Recognition of a bacterial putative protease/amidase by a helical minibinder

A surface that mixes exposed hydrocarbon, aromatic rings and charges of both signs asks several things of a partner at once. The partner must cover the nonpolar groups, compensate the polar groups it takes away from water, and fit against both helices and loops. Such a site occurs on the target considered here, a putative intracellular protease/amidase from bacteria.

The target sequence is: MSGTIDVHGRPKRVLLLASNPAVSSTTGWPVGFWWAELTHPYWEFVEAGYEVTVASPDGGALQADSWSDPSDESGYSAHDLLSRGFIASPEHAALVQDTPSLASLDVDAFDAVFLVGGQAPMFTFRHDSRVKELVGGFLADGKVAAVVCHATCVLLDATLPDGELVVAGRTWTGFANSEERYADDYVGTRIQPFWIDDEARVMTGTNFIVHERFRPHAVRHGNLVTGQQQYSGAAAARLVIDALGR

The starting binder, a minibinder of 64 residues, is: MFEELFRLMDKGTKATDEEVARIVELLIALQKEYAPESAIGYSTEDLRRHLKRFLEHYVEKMRQ

Predicted complex (target, then binder):
């Protein structure tokens, strides 16, 4: 009896979009998506009865940031049971092993897009007009766009089809300077090529906010949802569900 | 810490209330090891929710 369709047809459909693998030009590290920012929203949406498609702009195998892996020797994400289970489950692990590309999908069939963060978005999504246009298009069509963590770098210049910034007149969040500083101090070197918080603070006509570092924090303004950092994925997903309904 | 955590989680939905509480304590401790000044990350309620999902969707399923 799963998948019961209401009077208007079908379950809500969410596109979970993660960056393709990259190499940081700042650190030389392999970079990718952050596990918790994919796996926690995934279960929020599935348990809400939504259909979830995991995709990437170019398609193919995804790569996770090593610190996001619960089994990484760093221990940084050791508490992340949902990602541990996802990785260990062949059915779920397969969702990131050969993703469909944006070009292969009918994006008009989705009710929301959820951009997964991690380090890679700073080097990929940041310069990808396909991703920025996807966000602007969903918002202009009255659909929901959600963006978390370093994926919020796209909001620095993403526009609606009419050329206005998608964040104009909106309250939103993204990766905080306090969180970047903590990460840099922990590693002993500058990790990111720029800090989203610094760039957002000088933008006019928008209300960028941050809360305490590493506390779950998500913001909804109309049909735009944003999440501050890796602990905010589930909270952002719940705001998408509030906007769309079951 | 990991051996105790995994042993308790392997009980799945058969874990007692005391064992569930212990798992949450271990998850909180893991979180704090890497962010001590904040004493943050996921709340206790969030970690209980994550644990419930993990046990229901992964541990019980993987035993089959």
């Amino acid at each position: 009896m799963s998948g019961t369709i209401d009077v208007h047809g079908r379950p809500k459909r969410v596109l979970l979009l993660a960056s393709n693998p990259a190499v940081s030009s700042t650190t030389g590290w392999p970079v990718g998506f952050w596990w918790a920012e994919l796996t926690h929203p995934y279960w929020e949406f599935v348990e809400a009865g939504y259909e979830v498609t995991v995709a990437s702009p170019d398609g193919g195998a995804l790569q996770a940031d090593s610190w996001s892996d619960p089994s990484d020797e760093s221990g940084y994400s050791a508490h992340d049971l949902l990602s541990r289970g996802f990785i260990a489950s062949p059915e779920h692990a397969a969702l990131v092993q050969d993703t469909p590309s944006l070009a292969s999908l009918d994006v008009d069939a989705f009710d929301a897009v959820f951009l997964v963060g991690g380090q890679a978005p700073m080097f990929t999504f940041r310069h990808d007009s396909r991703v920025k246009e996807l966000v602007g298009g969903f918002l202009a069509d009255g659909k929901v766009a959600a963006v978390v963590c370093h994926a919020t770098c796209v909001l620095l210049d993403a526009t609606l089809p009419d050329g206005e910034l998608v964040v104009a007149g909106r309250t939103w969040t993204g990766f905080a300077n306090s969180e970047e500083r903590y990460a840099d101090d922990y590693v002993g070197t500058r990790i990111q090529p720029f800090w989203i918080d610094d760039e957002a603070r000088v933008m006019t006509g928008t209300n960028f906010i941050v809360h305490e570092r590493f506390r779950p924090h998500a913001v909804r303004h109309g049909n735009l949802v944003t999440g501050q950092q890796q602990y905010s994925g589930a909270a952002a997903a719940r705001l998408v569900i509030d906007a769309l309904g079951r | 810490m990991f051996e105790e955590l995994f042993r308790l989680m392997d009980k799945g939905t058969k874990a007692t209330d005391e064992e569930v509480a212990r798992i949450v304590e271990l998850l909180i401790a893991l979180q704090k090891e890497y962010a001590p000044e904040s004493a943050i990350g996921y709340s206790t309620e969030d970690l209980r929710r994550h644990l419930k999902r993990f046990l229901e969707h992964y541990v019980e399923k993987m035993r089959q």

Structures and outcomes alike are computed predictions, with no experimental measurement behind them.

All three binder helices meet the target segment from G75 to H92, and the third also reaches target W43 and E47. The loop between the second and third helices faces target F214, R215 and Y231. Each variant is made from the best design so far, the incumbent, and compared with it.

The first replacement is I40G, which removes a loop side chain that rests against target R215. Should the binder carry I40G, its predicted affinity rises sharply. The glycine only grazes target F214 and R215, while binder A35 gains contact with target Y76, and binder Y58 leaves target L82 and hydrogen-bonds to target H92. Glycine's backbone freedom may let the binder settle more comfortably. This variant becomes the incumbent.

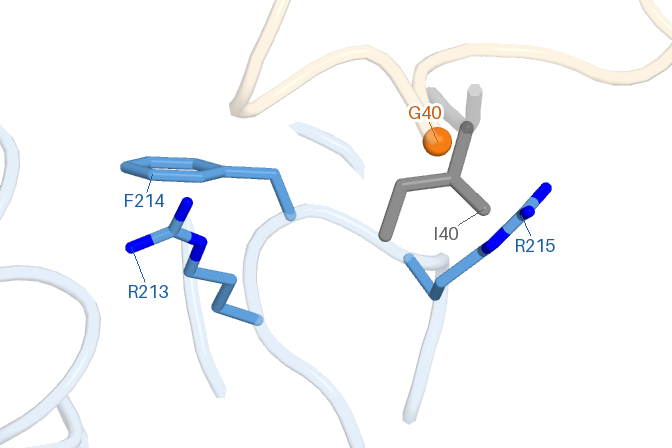
I40G beside target R213, F214 and R215, with the old side chain gray, the new one orange and target residues blue. Only one of the repeated predictions is pictured each time, with dashes for its possible hydrogen bonds; the text follows the consensus of the predictions, so the two can differ.

R53E reverses the charge of a third-helix arginine that forms salt bridges with target E44 and E47 and touches target L82. The replacement is predicted to disfavor complex formation strongly. The bridges vanish and the new carboxylate lies near target E44, so attraction has probably turned to repulsion. The arginine stays.

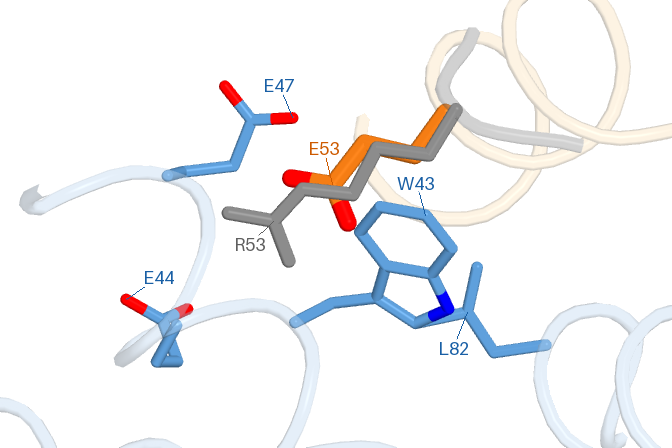
R53E with target W43, E44, E47 and L82.

L51V shortens a third-helix residue that leans on target L81. Given L51V, computed binding to the target rises. Valine makes only marginal contact with that leucine; binder Q31 gains a hydrogen bond to target Y231, and binder G41 loses its backbone bond to target F214. These mixed changes do not readily explain the gain. L51V is carried forward.

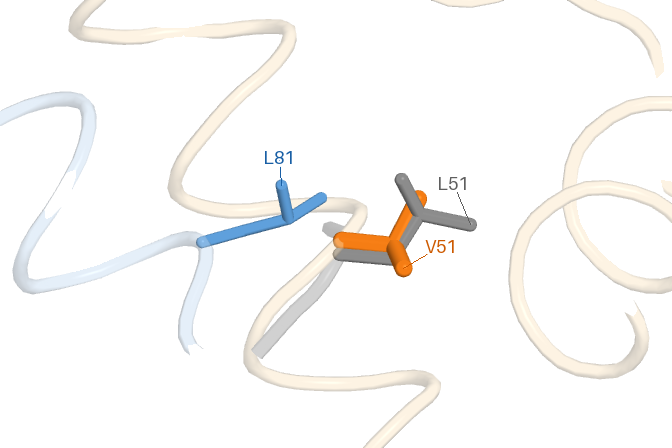
L51V beside target L81.

I23L moves a methyl branch in a second-helix residue that just brushes target L81. In its presence, modelled binding appears diminished. Leucine has no lasting target contact, the bond from binder Q31 to target Y231 disappears, and contacts shift near the binder's C terminus. The effect may travel through the packing between helices. The incumbent stands.

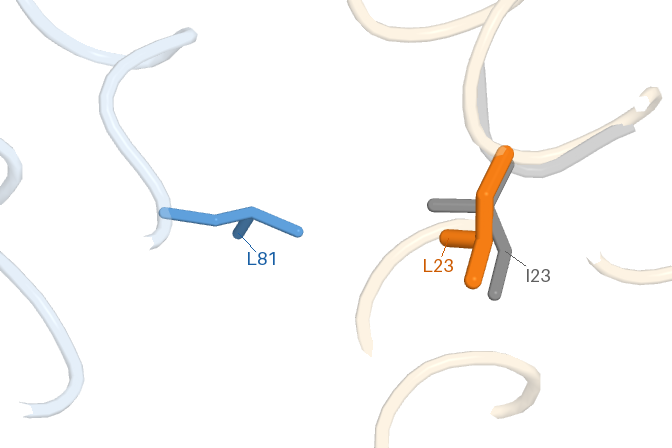
I23L near target L81.

M9L and G41A come together. The first-helix methionine touches target L81, and the loop glycine skims target F214, R215, P216 and Y231. This variant is expected to leave the binder better able to bind. Leucine keeps the methionine's contact, and alanine settles against target Y231. Binder E37 now meets target R213 and F214 and makes a backbone hydrogen bond to target R215, though some contacts elsewhere lapse. A better seated loop is a plausible cause, but neither replacement can be credited alone. Both enter the incumbent.

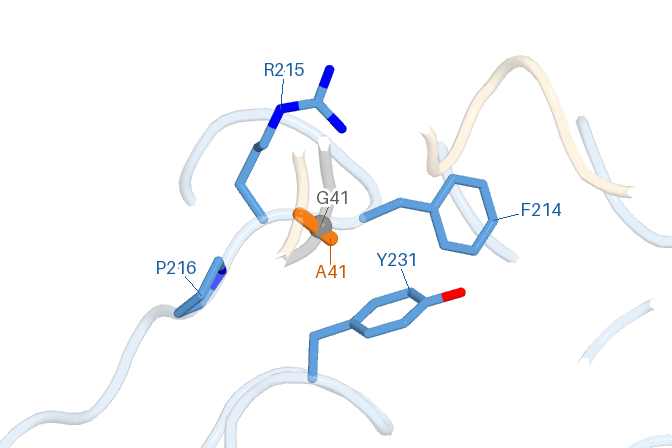
G41A with target F214, R215, P216 and Y231.

E37K and Y42G both alter the loop. The glutamate pairs with target R213 and contacts target Y182, F214 and R215, while the tyrosine lies against target H40, H79 and Y231. Should the binder carry both, its predicted affinity falls steeply. Lysine retains only target Y182, and glycine trades the ring's contacts for a backbone hydrogen bond to target F214. The lost salt bridge, the lost ring or both may be responsible. Neither replacement is kept.

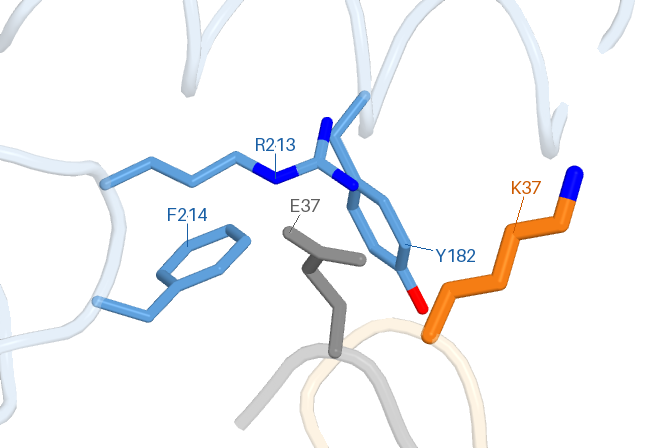
E37K with target Y182, R213 and F214.

L30V trims a second-helix leucine in contact with target A78. It likely leaves predicted complex formation about unaffected. Valine reaches the same alanine, which suggests that the extra length is dispensable. The incumbent keeps leucine.

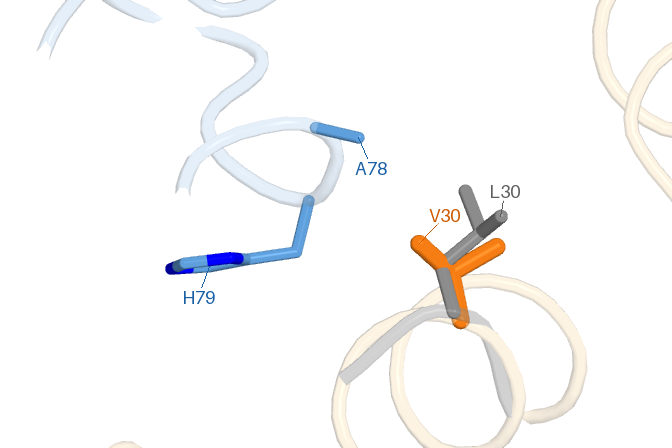
L30V beside target A78 and H79.

F54I replaces a third-helix ring that covers target L81, R84 and G85. Computed binding, given F54I, drops greatly. Isoleucine touches target L81 and L82 but no longer R84 or G85, and binder V51 loses contact with target L81. A helical glycine leaves backbone exposed, and a flat ring probably covers it better than a branched chain can. Phenylalanine is retained.

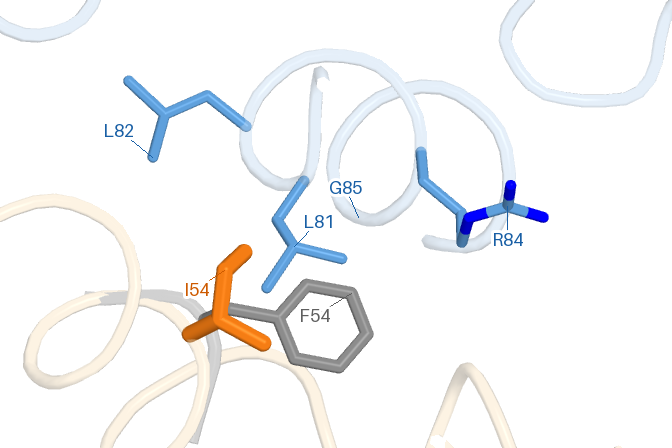
F54I with target L81, L82, R84 and G85.

S38W and A41Y bring aromatic rings into the loop, where the serine hydrogen-bonds to target Y76 and Y231 and the alanine rests on target Y231. In their presence, predicted binding appears greatly diminished. Binder W38 finds no lasting partner, binder Y41 lies against target F214, and the backbone hydrogen bonds from binder E37 and A39 to target R215 are lost. The added bulk of one or both rings probably unseats the loop. Neither is kept.

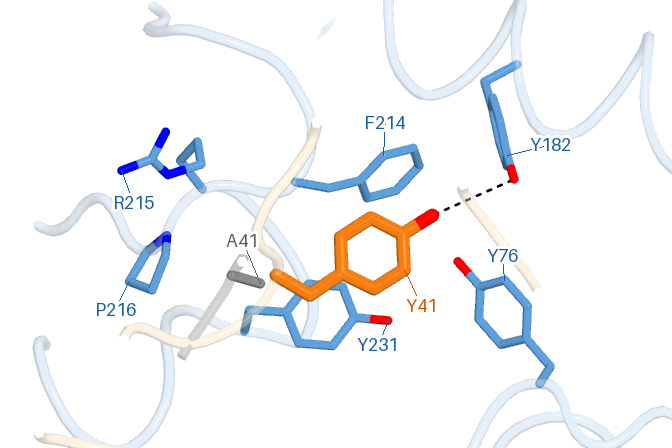
A41Y with target Y76, F214, R215, P216 and Y231.

Y58M changes a third-helix tyrosine that nestles among target W43, G85, F86, S89 and H92, hydrogen-bonding to the tryptophan and the histidine. This variant is expected to leave the binder less able to bind. Of those partners only W43 and G85 remain, and the hydrogen bonds are gone. A flexible thioether seems to replace neither the ring's breadth nor its hydroxyl, and the variant is set aside.

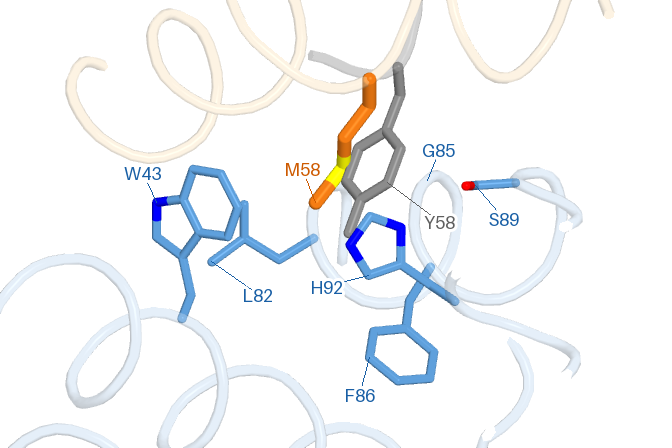
Y58M among target W43, G85, F86, S89 and H92.

F2M exchanges a ring at the start of the first helix, where it touches target A78. Should the binder carry F2M, its predicted affinity holds roughly steady. Methionine makes only glancing contact with target R84, so the original contact probably contributes little. The incumbent is unchanged.

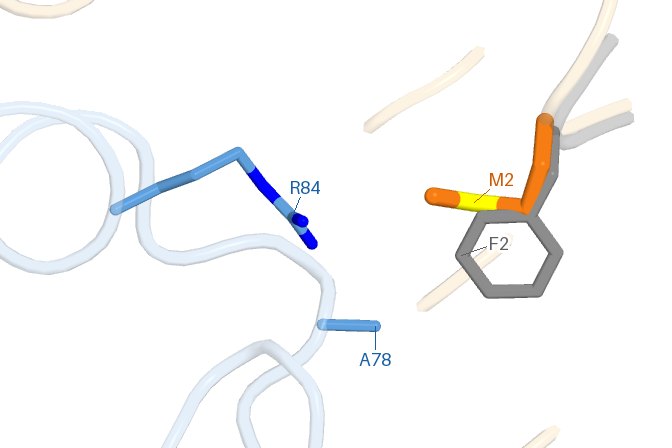
F2M with target A78 and R84.

S38Q is paired with R53Y. The loop serine hydrogen-bonds to target Y76 and Y231; the arginine, in this incumbent, bridges to target E47 and lies along target W43 and L82. The pair is predicted to disfavor complex formation. Glutamine preserves the hydrogen bonds and adds packing, but binder E37 loses hold of target F214 and R215. Tyrosine keeps the arginine's neighbors without the salt bridge. The missing charge would fit the result of R53E, although a disturbed loop may also matter. Neither is adopted.

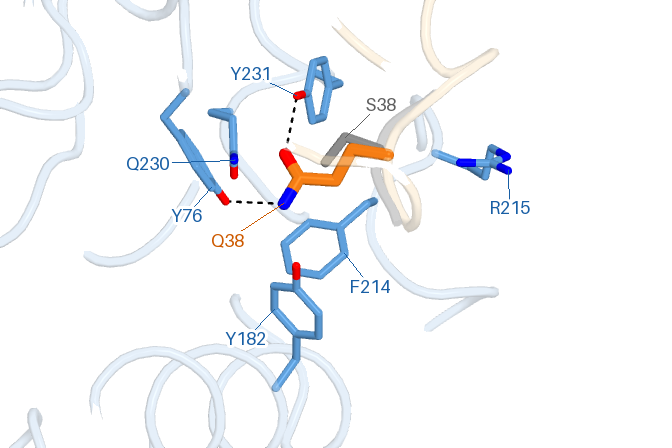
S38Q with target Y76, F214, R215 and Y231.

Y58T puts a short hydroxyl-bearing side chain in place of the tyrosine that spans target W43 and H92. Given Y58T, computed binding drops. Threonine touches only target G85, its hydroxyl apparently too close to the backbone to reach the former partners. Tyrosine stays.

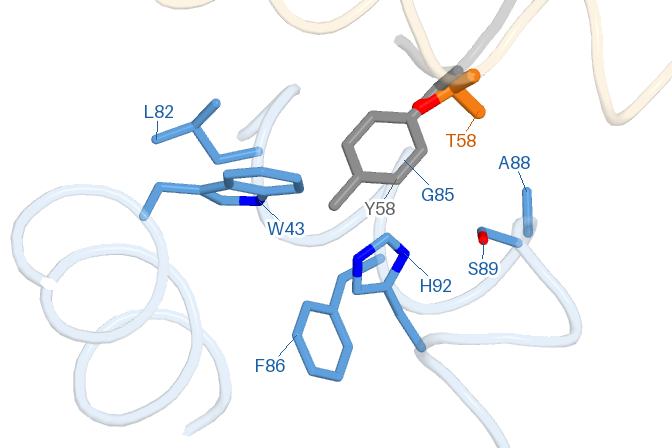
Y58T among target W43, G85, F86, S89 and H92.

V51R and Y58R place arginines in the third helix, where valine now rests on target L81 and tyrosine bonds to target W43 and H92. With both present, modelled binding appears weaker. Binder R51 scarcely reaches the leucine, and binder R58 finds no stable partner. Charged groups are presumably ill suited to these largely nonpolar surroundings, though their separate costs are unknown. The incumbent stands.

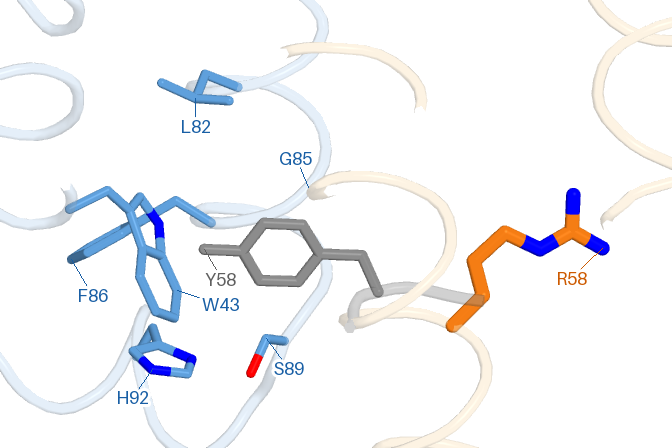
Y58R with target W43, G85, F86, S89 and H92.

H50N substitutes an amide for a third-helix imidazole next to target L82. This variant is predicted to leave the binder about as able to bind as before. Asparagine keeps that contact, while binder Q31 gains a hydrogen bond to target H79 and binder V51 slips from target L81. The ring seems unnecessary, but the incumbent retains it.

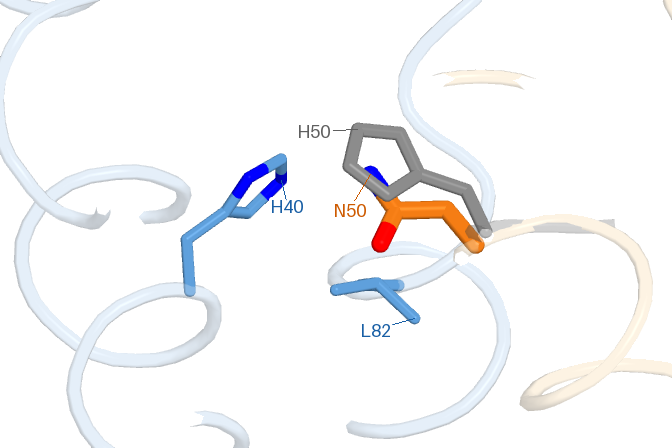
H50N beside target H40 and L82.

H50Y and Y58W enlarge both the histidine beside target L82 and the tyrosine bonded to target W43 and H92. Should the binder carry both, its expected affinity falls. Binder Y50 adds contact with target H40, and binder W58 keeps the old ring's packing partners but not its hydrogen bonds. Their loss is common to every replacement at position 58 and is a plausible cause, although H50Y may contribute. Neither is kept.

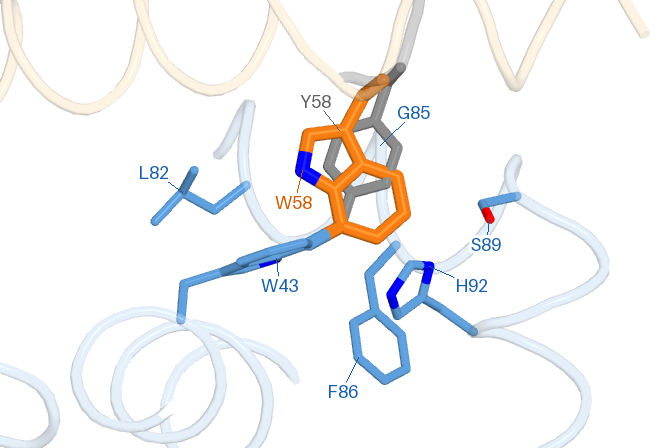
Y58W among target W43, G85, F86, S89 and H92.

A35S and F54Y add hydroxyls to a loop alanine touching target Y76 and to the ring over target L81, R84 and G85. Together they are predicted to leave complex formation essentially unaffected. Those contacts persist, and serine adds a hydrogen bond to the backbone of target Y76. The result fits a need for a flat ring at binder position 54. The incumbent remains.

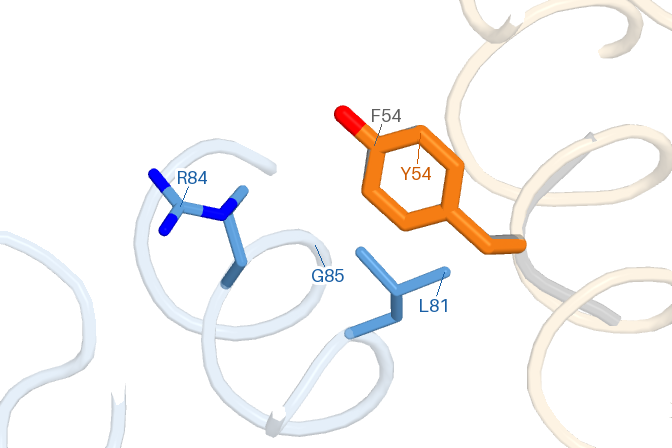
F54Y with target L81, R84 and G85.

L27G and Y34L reduce second-helix side chains, the leucine lying against target H79 and L81 and the tyrosine against target G75. Given both, modelled binding drops. Glycine hardly meets target H79, binder L34 still touches target G75, and binder Y42 loses target H79. Uncovering that histidine and target L81 may be the cost, but the replacements are not tested apart. Neither is adopted.

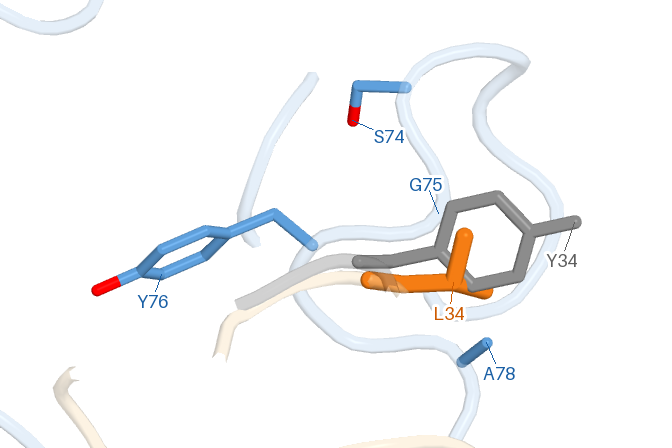
Y34L with target S74, G75, Y76 and A78.

The best design overall carries M9L, I40G, G41A and L51V, and is predicted to bind far better than the start, with a confidently modelled interface.

Its sequence is: MFEELFRLLDKGTKATDEEVARIVELLIALQKEYAPESAGAYSTEDLRRHVKRFLEHYVEKMRQ

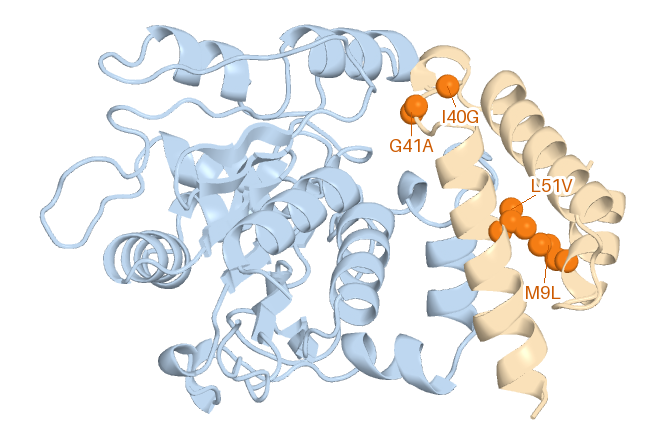
The final complex, with the target pale blue, the binder pale orange and side chains that differ from the start as orange spheres.

The predictions favor a binder whose third helix offers a flat aromatic ring at position 54 over target G85, a tyrosine at 58 bonding to target W43 and H92, and an arginine at 53 facing target E47. Aliphatic side chains at binder positions 9, 27 and 51 surround target L81, with valine preferred to leucine at 51. In the binder's loop the predictions favor glycine at 40 and, on the evidence of paired replacements, glutamate at 37, small residues at 38 and 41, and tyrosine at 42. Binder positions 2, 30 and 50 tolerate the single replacements tried. The predictions discourage an acid at 53, a branched aliphatic in place of the ring at 54, loss of the tyrosine at 58, and even the modest change from isoleucine to leucine at 23.